The target is the immunity protein Imm1 from Pseudomonadota, or possibly one domain of it.

Target sequence: MPHVIQMTLDDRLLDISAPGPWARALDLMQSTSRFELWVSVPDGPSMCMLRNGESAWLMYLREPGDSGFRSVGDTHRPGVEVFTLGNGQVDEYPRAWCIDLAQCLQALVDFRDRNGARPESITWCES

Starting minibinder sequence: MRSPRELHREFLRYLRENGLLEEAARSSPEEVAEIFERFLGREASEDEVEALRRFRRWLSHEYR

The two are predicted to dock like this:
Amino acid sequence: MPHVIQMTLDDRLLDISAPGPWARALDLMQSTSRFELWVSVPDGPSMCMLRNGESAWLMYLREPGDSGFRSVGDTHRPGVEVFTLGNGQVDEYPRAWCIDLAQCLQALVDFRDRNGARPESITWCES
Amino acid sequence: MRSPRELHREFLRYLRENGLLEEAARSSPEEVAEIFERFLGREASEDEVEALRRFRRWLSHEYR
Repeated sequence: MPHVIQMTLDDRLLDISAPGPWARALDLMQSTSRFELWVSVPDGPSMCMLRNGESAWLMYLREPGDSGFRSVGDTHRPGVEVFTLGNGQVDEYPRAWCIDLAQCLQALVDFRDRNGARPESITWCES
Repeated sequence: MRSPRELHREFLRYLRENGLLEEAARSSPEEVAEIFERFLGREASEDEVEALRRFRRWLSHEYR
């Protein structure tokens, strides 16, 4: 049976079961300036995108509770970026982890197309 | 020496066995760190606290 991949934007479960709804979900994430987005294979891998404006970064988990991987951006960028989580909490993460929105979009597409495999287009650092 | 992956797997088991999953999922980073240090029996290192922030985000997502 095919995997059912789930996608949430903050508190909102998005329909990604068909090409139309999938395209709409990607459009929504591109037009929303701040969010915590998750794509998950139930009881399997998951990936999280945090976005604040032009800044975004990815976290990938191999399984529930995994220590995971985080994206590697420009390692010379100093400082932190502020992100608001789906529950309203505010966290800070290094700017050096942040990557292009186009890379994030491709990673989401790859995760879905390859049933939760870790996107190869991203440079990752294991925690 | 246990790897971060092994520690998180064991911590998840600890939370489950003690009925703390939902409590941890809605707790602040500081509160989760306190629970984690109880599990460890020692203070968490800076690296462990940082990794725990990512673990907490997954937990909060999964058990909301």

Every structure and change in binding described here is computed, and none has been measured in the lab.

The first round makes the replacement His8Asn in the binder's first helix, and the predicted stability of the complex is essentially unchanged. The histidine rests against the target's Ser67, whereas the smaller asparagine only grazes the target loop from Gly65 to Ser67. Contacts elsewhere are both gained and lost, and may roughly cancel. The starting design remains the parent sequence, the best so far and the one on which the next replacements are made.

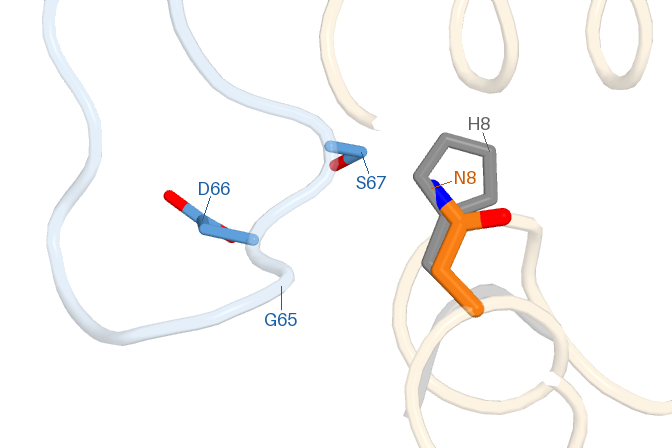
His8Asn beside target Gly65, Asp66 and Ser67, with the old side chain in gray, the new one in orange and the target's residues in blue. These views use one predicted model apiece and draw its polar contacts as dashes; the discussion ignores those that don't recur across predictions.

Phe55Ser, in the binder's fourth helix, is predicted to destabilize the complex greatly. The phenylalanine lies against the target's Gly65, and with serine the binder has no reliable placement. Glycine leaves its backbone exposed for a flat ring to cover, which a small polar side chain probably cannot do.

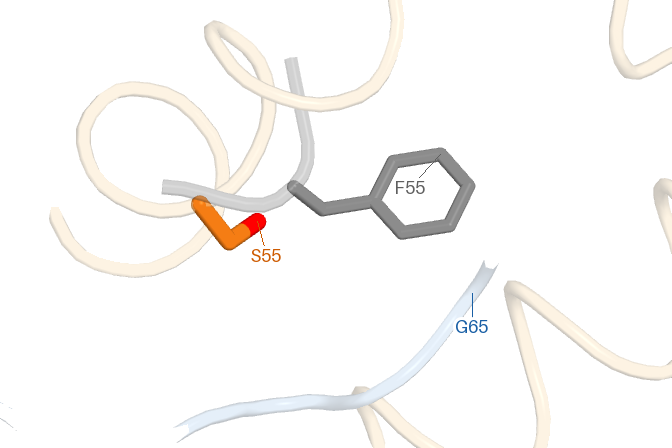
Phe55Ser near target Gly65.

Round three combines Glu48Phe, Val49Glu and Arg56Phe in the same helix, and the prediction is a large destabilization. Of the original residues, only Arg56 holds a steady contact, a hydrogen bond to the target's Gln89 that phenylalanine cannot make. The variant's position on the target is uncertain, and the other replacements could also contribute by disturbing the binder's fold.

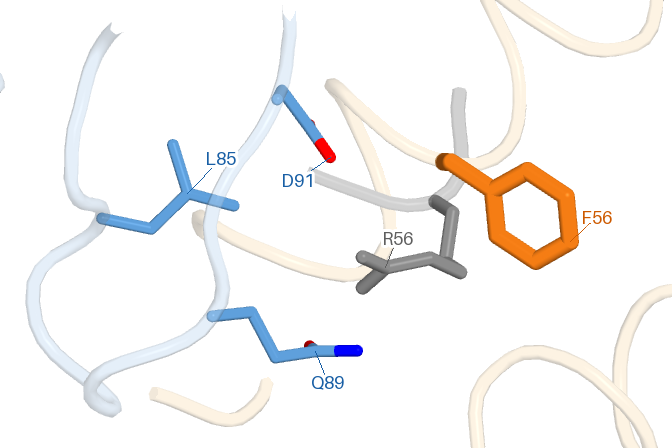
Arg56Phe laid onto the parent's pose, near target Leu85, Gln89 and Asp91.

Together, Arg5Glu, Arg9Asn and Arg53Tyr are predicted to destabilize the complex severely. In the parent sequence, Arg5 forms salt bridges with the target's Glu63 and Asp66, Arg9 with its Glu63, and Arg53 with its Asp91. The variant has no convincing binding arrangement. Removing these positive charges and putting an acid beside an acidic loop is a plausible cause, though no single replacement can be blamed.

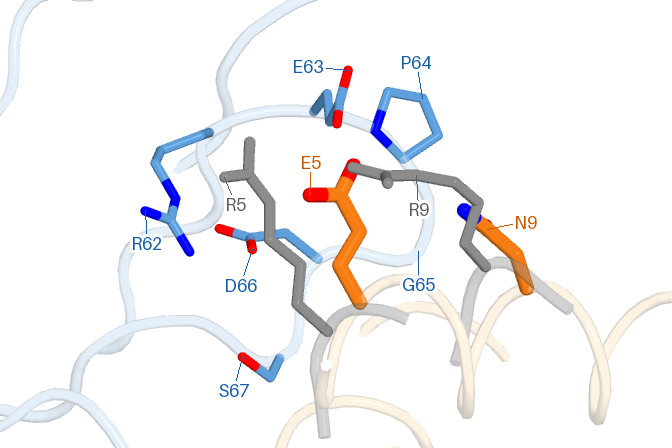
Arg5Glu and Arg9Asn beside the target loop from Arg62 to Ser67.

Next come Arg5Tyr, His8Asn and Arg9Tyr, with a clear predicted loss of stability. The binder no longer docks in a dependable way. Tyrosine can donate a hydrogen bond, but it has no charge to pair with the target's Glu63 or Asp66. Since His8Asn alone is neutral, suspicion falls on the missing arginines.

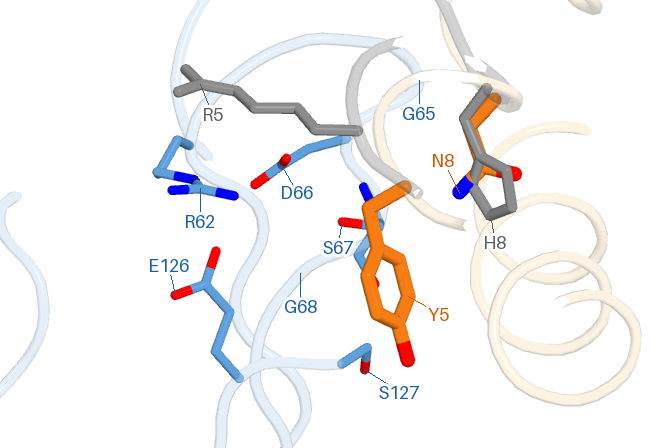
Arg5Tyr and His8Asn laid onto the parent's pose, near target Arg62, Gly65 to Gly68, Glu126 and Ser127.

In round six, Arg5Asn, Arg9Trp and Arg56Glu are predicted to destabilize the complex sharply. Again the first helix gives up the charges that pair with the acidic loop, and the binder also loses the arginine that bonds to the target's Gln89. With the docking uncertain, nothing can be said about what the new side chains touch.

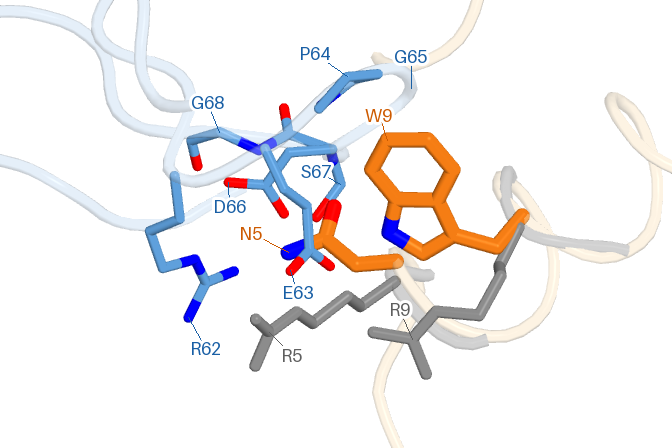
Arg5Asn and Arg9Trp laid onto the parent's pose, along target Arg62 to Gly68.

The set Arg5Asp, His8Val and Arg56Met also brings a large predicted destabilization. No trustworthy arrangement emerges, even though the binder keeps Arg9. An aspartate at position 5 might be repelled by the target's Glu63 and Asp66, while valine and methionine offer little in place of the polar groups they remove.

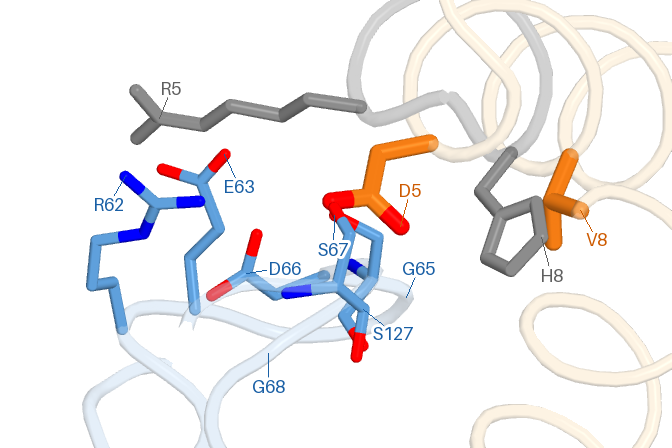
Arg5Asp and His8Val laid onto the parent's pose, near target Arg62, Glu63 and Gly65 to Gly68.

Round eight makes Arg56Tyr, Trp58Tyr and His61Arg along the fourth helix, and these are predicted to destabilize the complex. The binder's Trp58 normally nestles among the target's Trp38, Leu61, Pro64 and Gly65, and its His61 lies against the target's Thr8 and Trp38. A smaller ring and a flexible charged chain may cover this largely nonpolar patch less well, but the variant's placement is unreliable and Arg56 changes too.

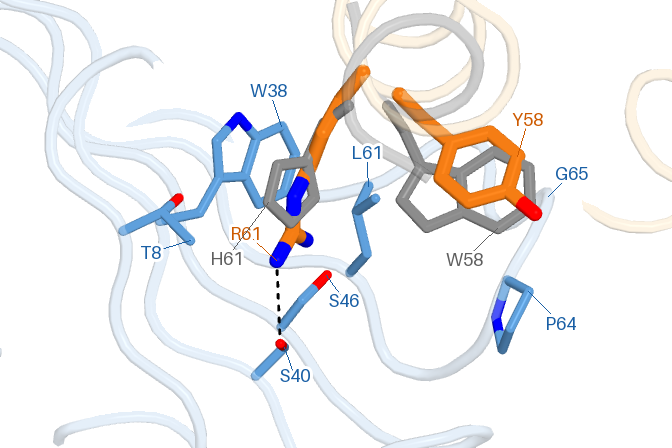
Trp58Tyr and His61Arg near target Thr8, Trp38, Leu61, Pro64 and Gly65.

Arg9Tyr on its own is predicted to make the complex less stable. The salt bridge to the target's Glu63 is no longer possible, and the binder finds no well-defined position. This single replacement gives more direct evidence that the charge at position 9 is useful, and it could account for much of the loss in round five.

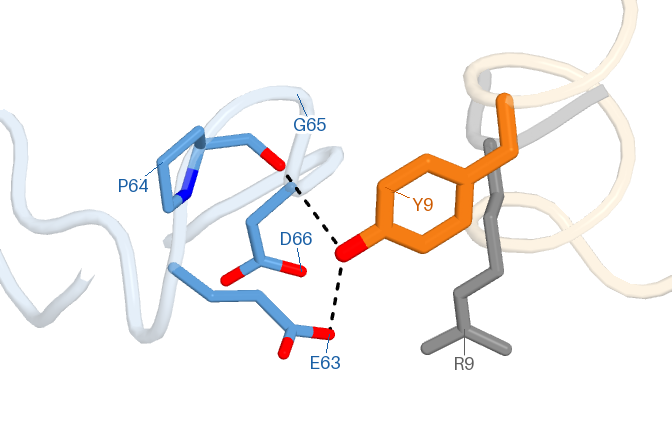
Arg9Tyr beside target Glu63 to Asp66.

With His61Tyr, predicted stability stays about where it was. The tyrosine keeps the contact with the target's Trp38 and exchanges packing against its Thr8 for a hydrogen bond to its Ser40. The binder's Arg57 loses some packing as well. Either ring seems acceptable here, and the parent sequence is still the starting design.

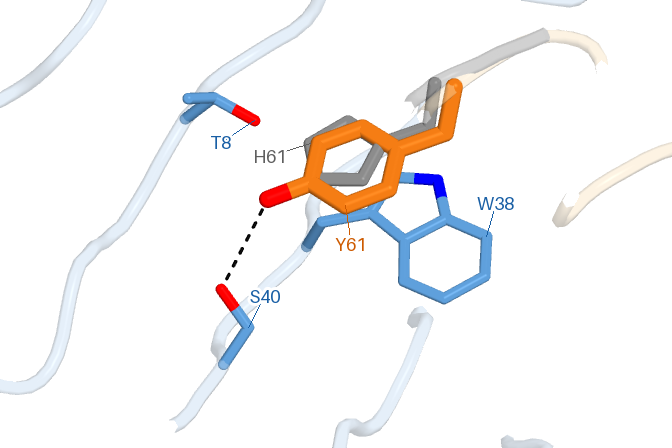
His61Tyr near target Thr8, Trp38 and Ser40.

Round eleven tests Arg53Met in the fourth helix, which is predicted to stabilize the complex greatly. The salt bridge to the target's Asp91 goes, and the methionine merely brushes its Tyr93, so the new side chain's own contacts explain little. Its neighbours change, however. The binder's Glu50 gains a salt bridge to the target's Arg70 and a hydrogen bond to its Ser127, and the binder's Arg54 bonds to the backbone of target Ser67. The binder's Arg56 now pairs with Asp91. Removing a charge from this arginine-rich helix may let it settle more favorably. This variant becomes the parent sequence.

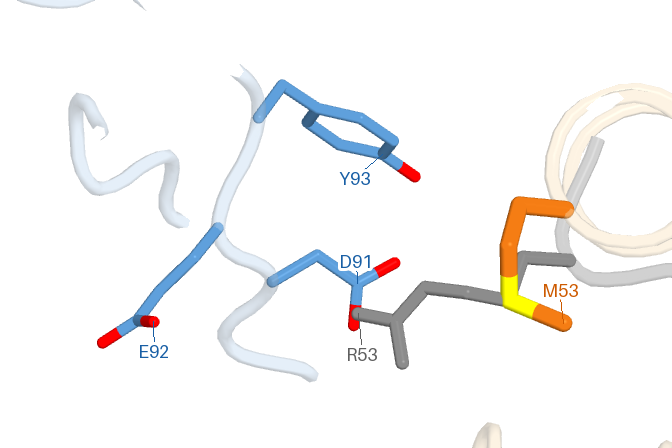
Arg53Met near target Asp91, Glu92 and Tyr93.

On this new parent, His8Phe, Asp47Glu and Arg56Tyr are predicted to destabilize the complex substantially. Phenylalanine meets the target's Ser67 as histidine does, and either acid at position 47 hardly reaches the target. Tyrosine keeps the hydrogen bond to target Gln89 but cannot form the salt bridge to Asp91. That is the likeliest cost, although it is not isolated, and the binder's Glu50 and Arg54 lose hydrogen bonds too.

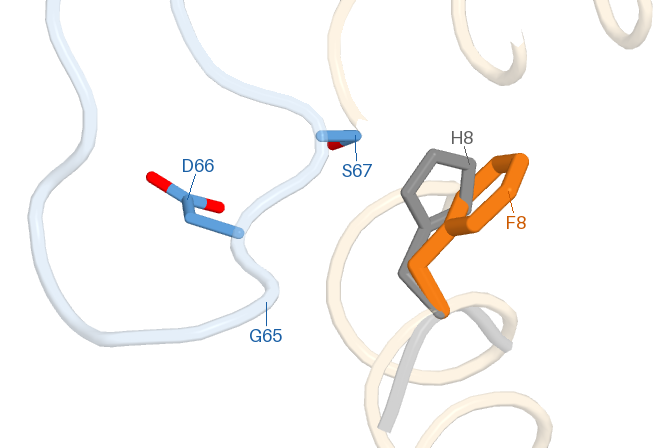
His8Phe beside target Gly65, Asp66 and Ser67.

A large predicted destabilization follows Arg9Lys, Pro29Gln and His61Asp. The binder's location becomes uncertain. Lysine retains the charge that could pair with the target's Glu63, though with less reach, and the proline has only a glancing contact to lose. Aspartate in place of a ring beside the target's Trp38 looks the poorest chemical match, but the effects cannot be separated.

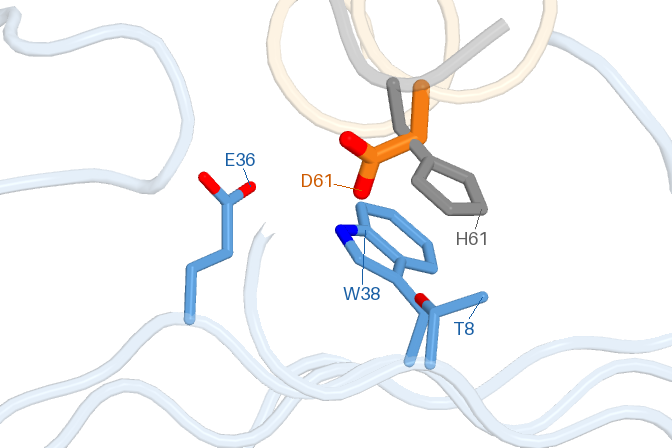
His61Asp laid onto the parent's pose, near target Thr8, Glu36 and Trp38.

Ser28Gln, in a binder loop, makes no appreciable difference to predicted stability. Both side chains only skim the target's Gln89, suggesting that this position contributes little. The parent sequence keeps its serine.

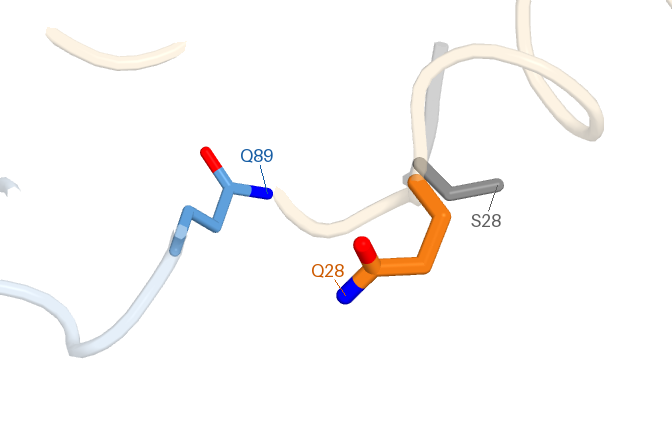
Ser28Gln near target Gln89.

In round fifteen, the charge reversal Glu50Lys is predicted to destabilize the complex heavily. The glutamate pairs with the target's Arg70, rests on its Trp97 and bonds to its Ser127, whereas lysine holds no steady contact. The binder's Arg54 loses contacts as well. Because that arginine sits close to the target's Arg70, the acid probably helps these like charges tolerate each other, and a lysine would add repulsion.

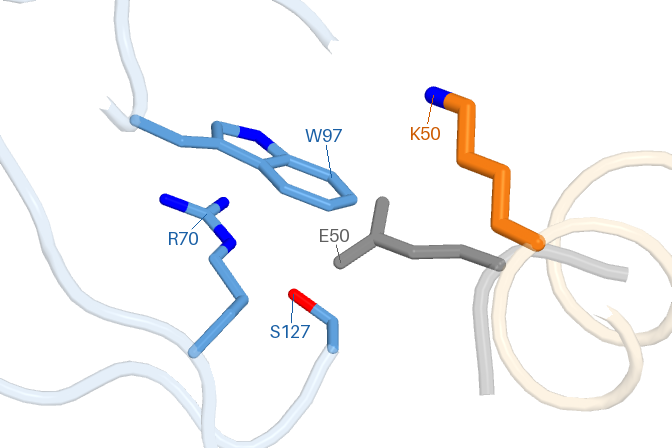
Glu50Lys near target Arg70, Trp97 and Ser127.

The replacement Arg54Phe is predicted to leave the complex far less stable. Phenylalanine packs broadly, including against the target's Trp57, Met59 and Trp97, and removes the like-charge pairing with its Arg70. Yet it cannot reproduce the arginine's hydrogen bonds to target Ser127 and the backbone of Ser67 and Gly68. Those polar contacts appear to be worth more than the added packing.

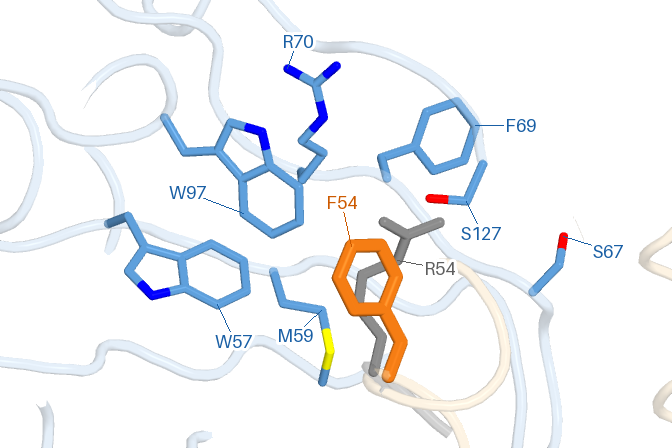
Arg54Phe among target Trp57, Met59, Ser67, Phe69, Arg70, Trp97 and Ser127.

For Arg5Gln, Ala51Gln and Trp58Asp, the prediction is a steep fall in stability. No dependable complex is modelled, and each replacement offers a possible reason. Position 5 loses the charge that pairs with target Glu63, and a longer side chain at 51 may crowd target Ser67. Position 58 presents a small acid to the nonpolar patch around target Trp38 and Leu61.

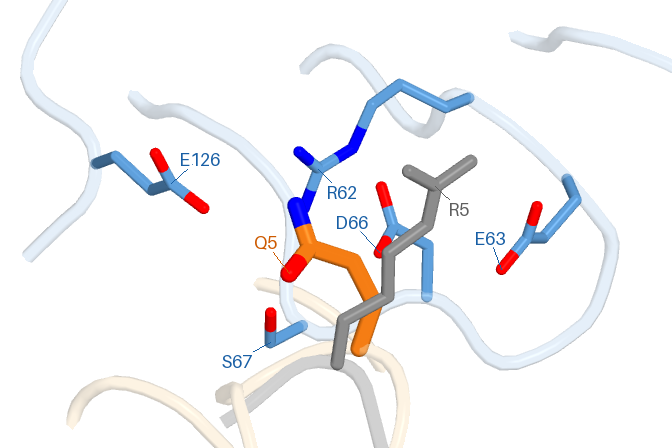
Arg5Gln laid onto the parent's pose, near target Arg62, Glu63, Asp66, Ser67 and Glu126.

Round eighteen brings together His8Asn, Pro29Asn and Arg57Val, which are predicted to stabilize the complex. Asn8 keeps the contact with target Ser67 and adds a hydrogen bond to the backbone of target Gly65. At the start of the third helix, Asn29 packs against target Asp91 and bonds to it through the backbone, plausibly using the amide hydrogen that proline lacks. Val57 gives up salt bridges to the target's Glu36 and Asp91 but sits against its Met59 and Tyr93, a surface suited to a compact nonpolar group. The credit belongs to the set, and all three are carried into the parent sequence.

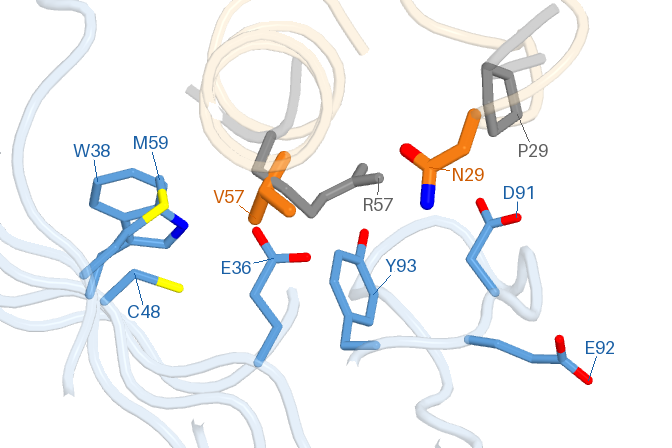
Arg57Val and Pro29Asn near target Glu36, Trp38, Met59, Asp91, Glu92 and Tyr93.

Pro4Phe, Val57Arg and Trp58Tyr are predicted to destabilize the complex considerably. Phe4 reaches the target's Ser127, and the restored Arg57 pairs with its Glu36 and bonds to its Tyr93. Tyr58 still touches target Leu61, Pro64 and Gly65 but loses Trp38. That lost aromatic contact may matter, as in round eight, though the other replacements could share the blame. Added contacts evidently do not guarantee a better prediction.

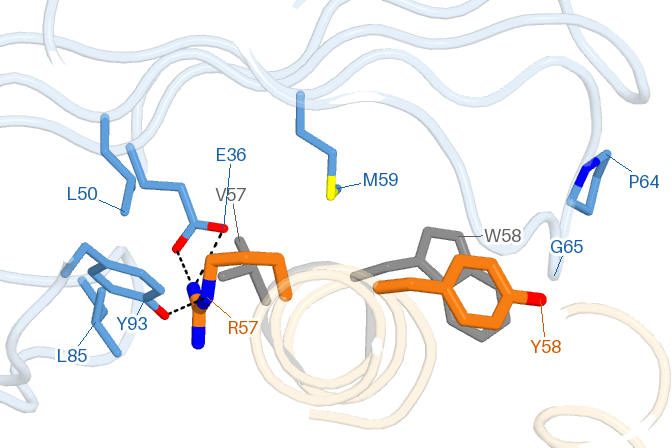
Val57Arg and Trp58Tyr near target Glu36, Met59, Pro64, Gly65, Leu85 and Tyr93.

The best design overall is that of round eighteen, carrying His8Asn, Pro29Asn, Arg53Met and Arg57Val. Its interface is modelled with confidence, and its complex is predicted to be far more stable than the starting one.

Final sequence: MRSPRELNREFLRYLRENGLLEEAARSSNEEVAEIFERFLGREASEDEVEALMRFRVWLSHEYR

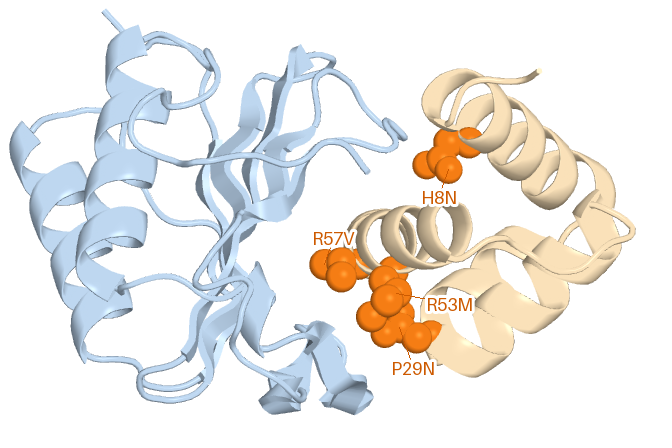
The whole final complex, with the target in pale blue, the binder in pale orange and the side chains that differ from the start as orange spheres.

Against Imm1, the predictions favor an interface carried mainly by the binder's fourth helix. They favor large rings at binder positions 55 and 58, with phenylalanine over target Gly65 and tryptophan reaching target Trp38, and accept histidine or tyrosine at 61. Uncharged, nonpolar side chains suit binder positions 53 and 57 near target Tyr93, with firmer evidence for Met53 than for Val57. The binder's asparagines at 8 and 29 add hydrogen bonds involving backbone atoms, though their benefit appears only in combination with Val57.

The favored charges are those with a specific partner. Binder Glu50 pairs with target Arg70, binder Arg54 bonds to the backbone of target Ser67 and Gly68, and binder Arg56 pairs with target Asp91. On the first helix, Arg5 and Arg9 face the acidic loop around target Glu63, with only Arg9 tested alone. The predictions argue against stripping these charges, reversing the one at 50, trading the hydrogen bonds of Arg54 for aromatic bulk, or shrinking the rings at 55 and 58.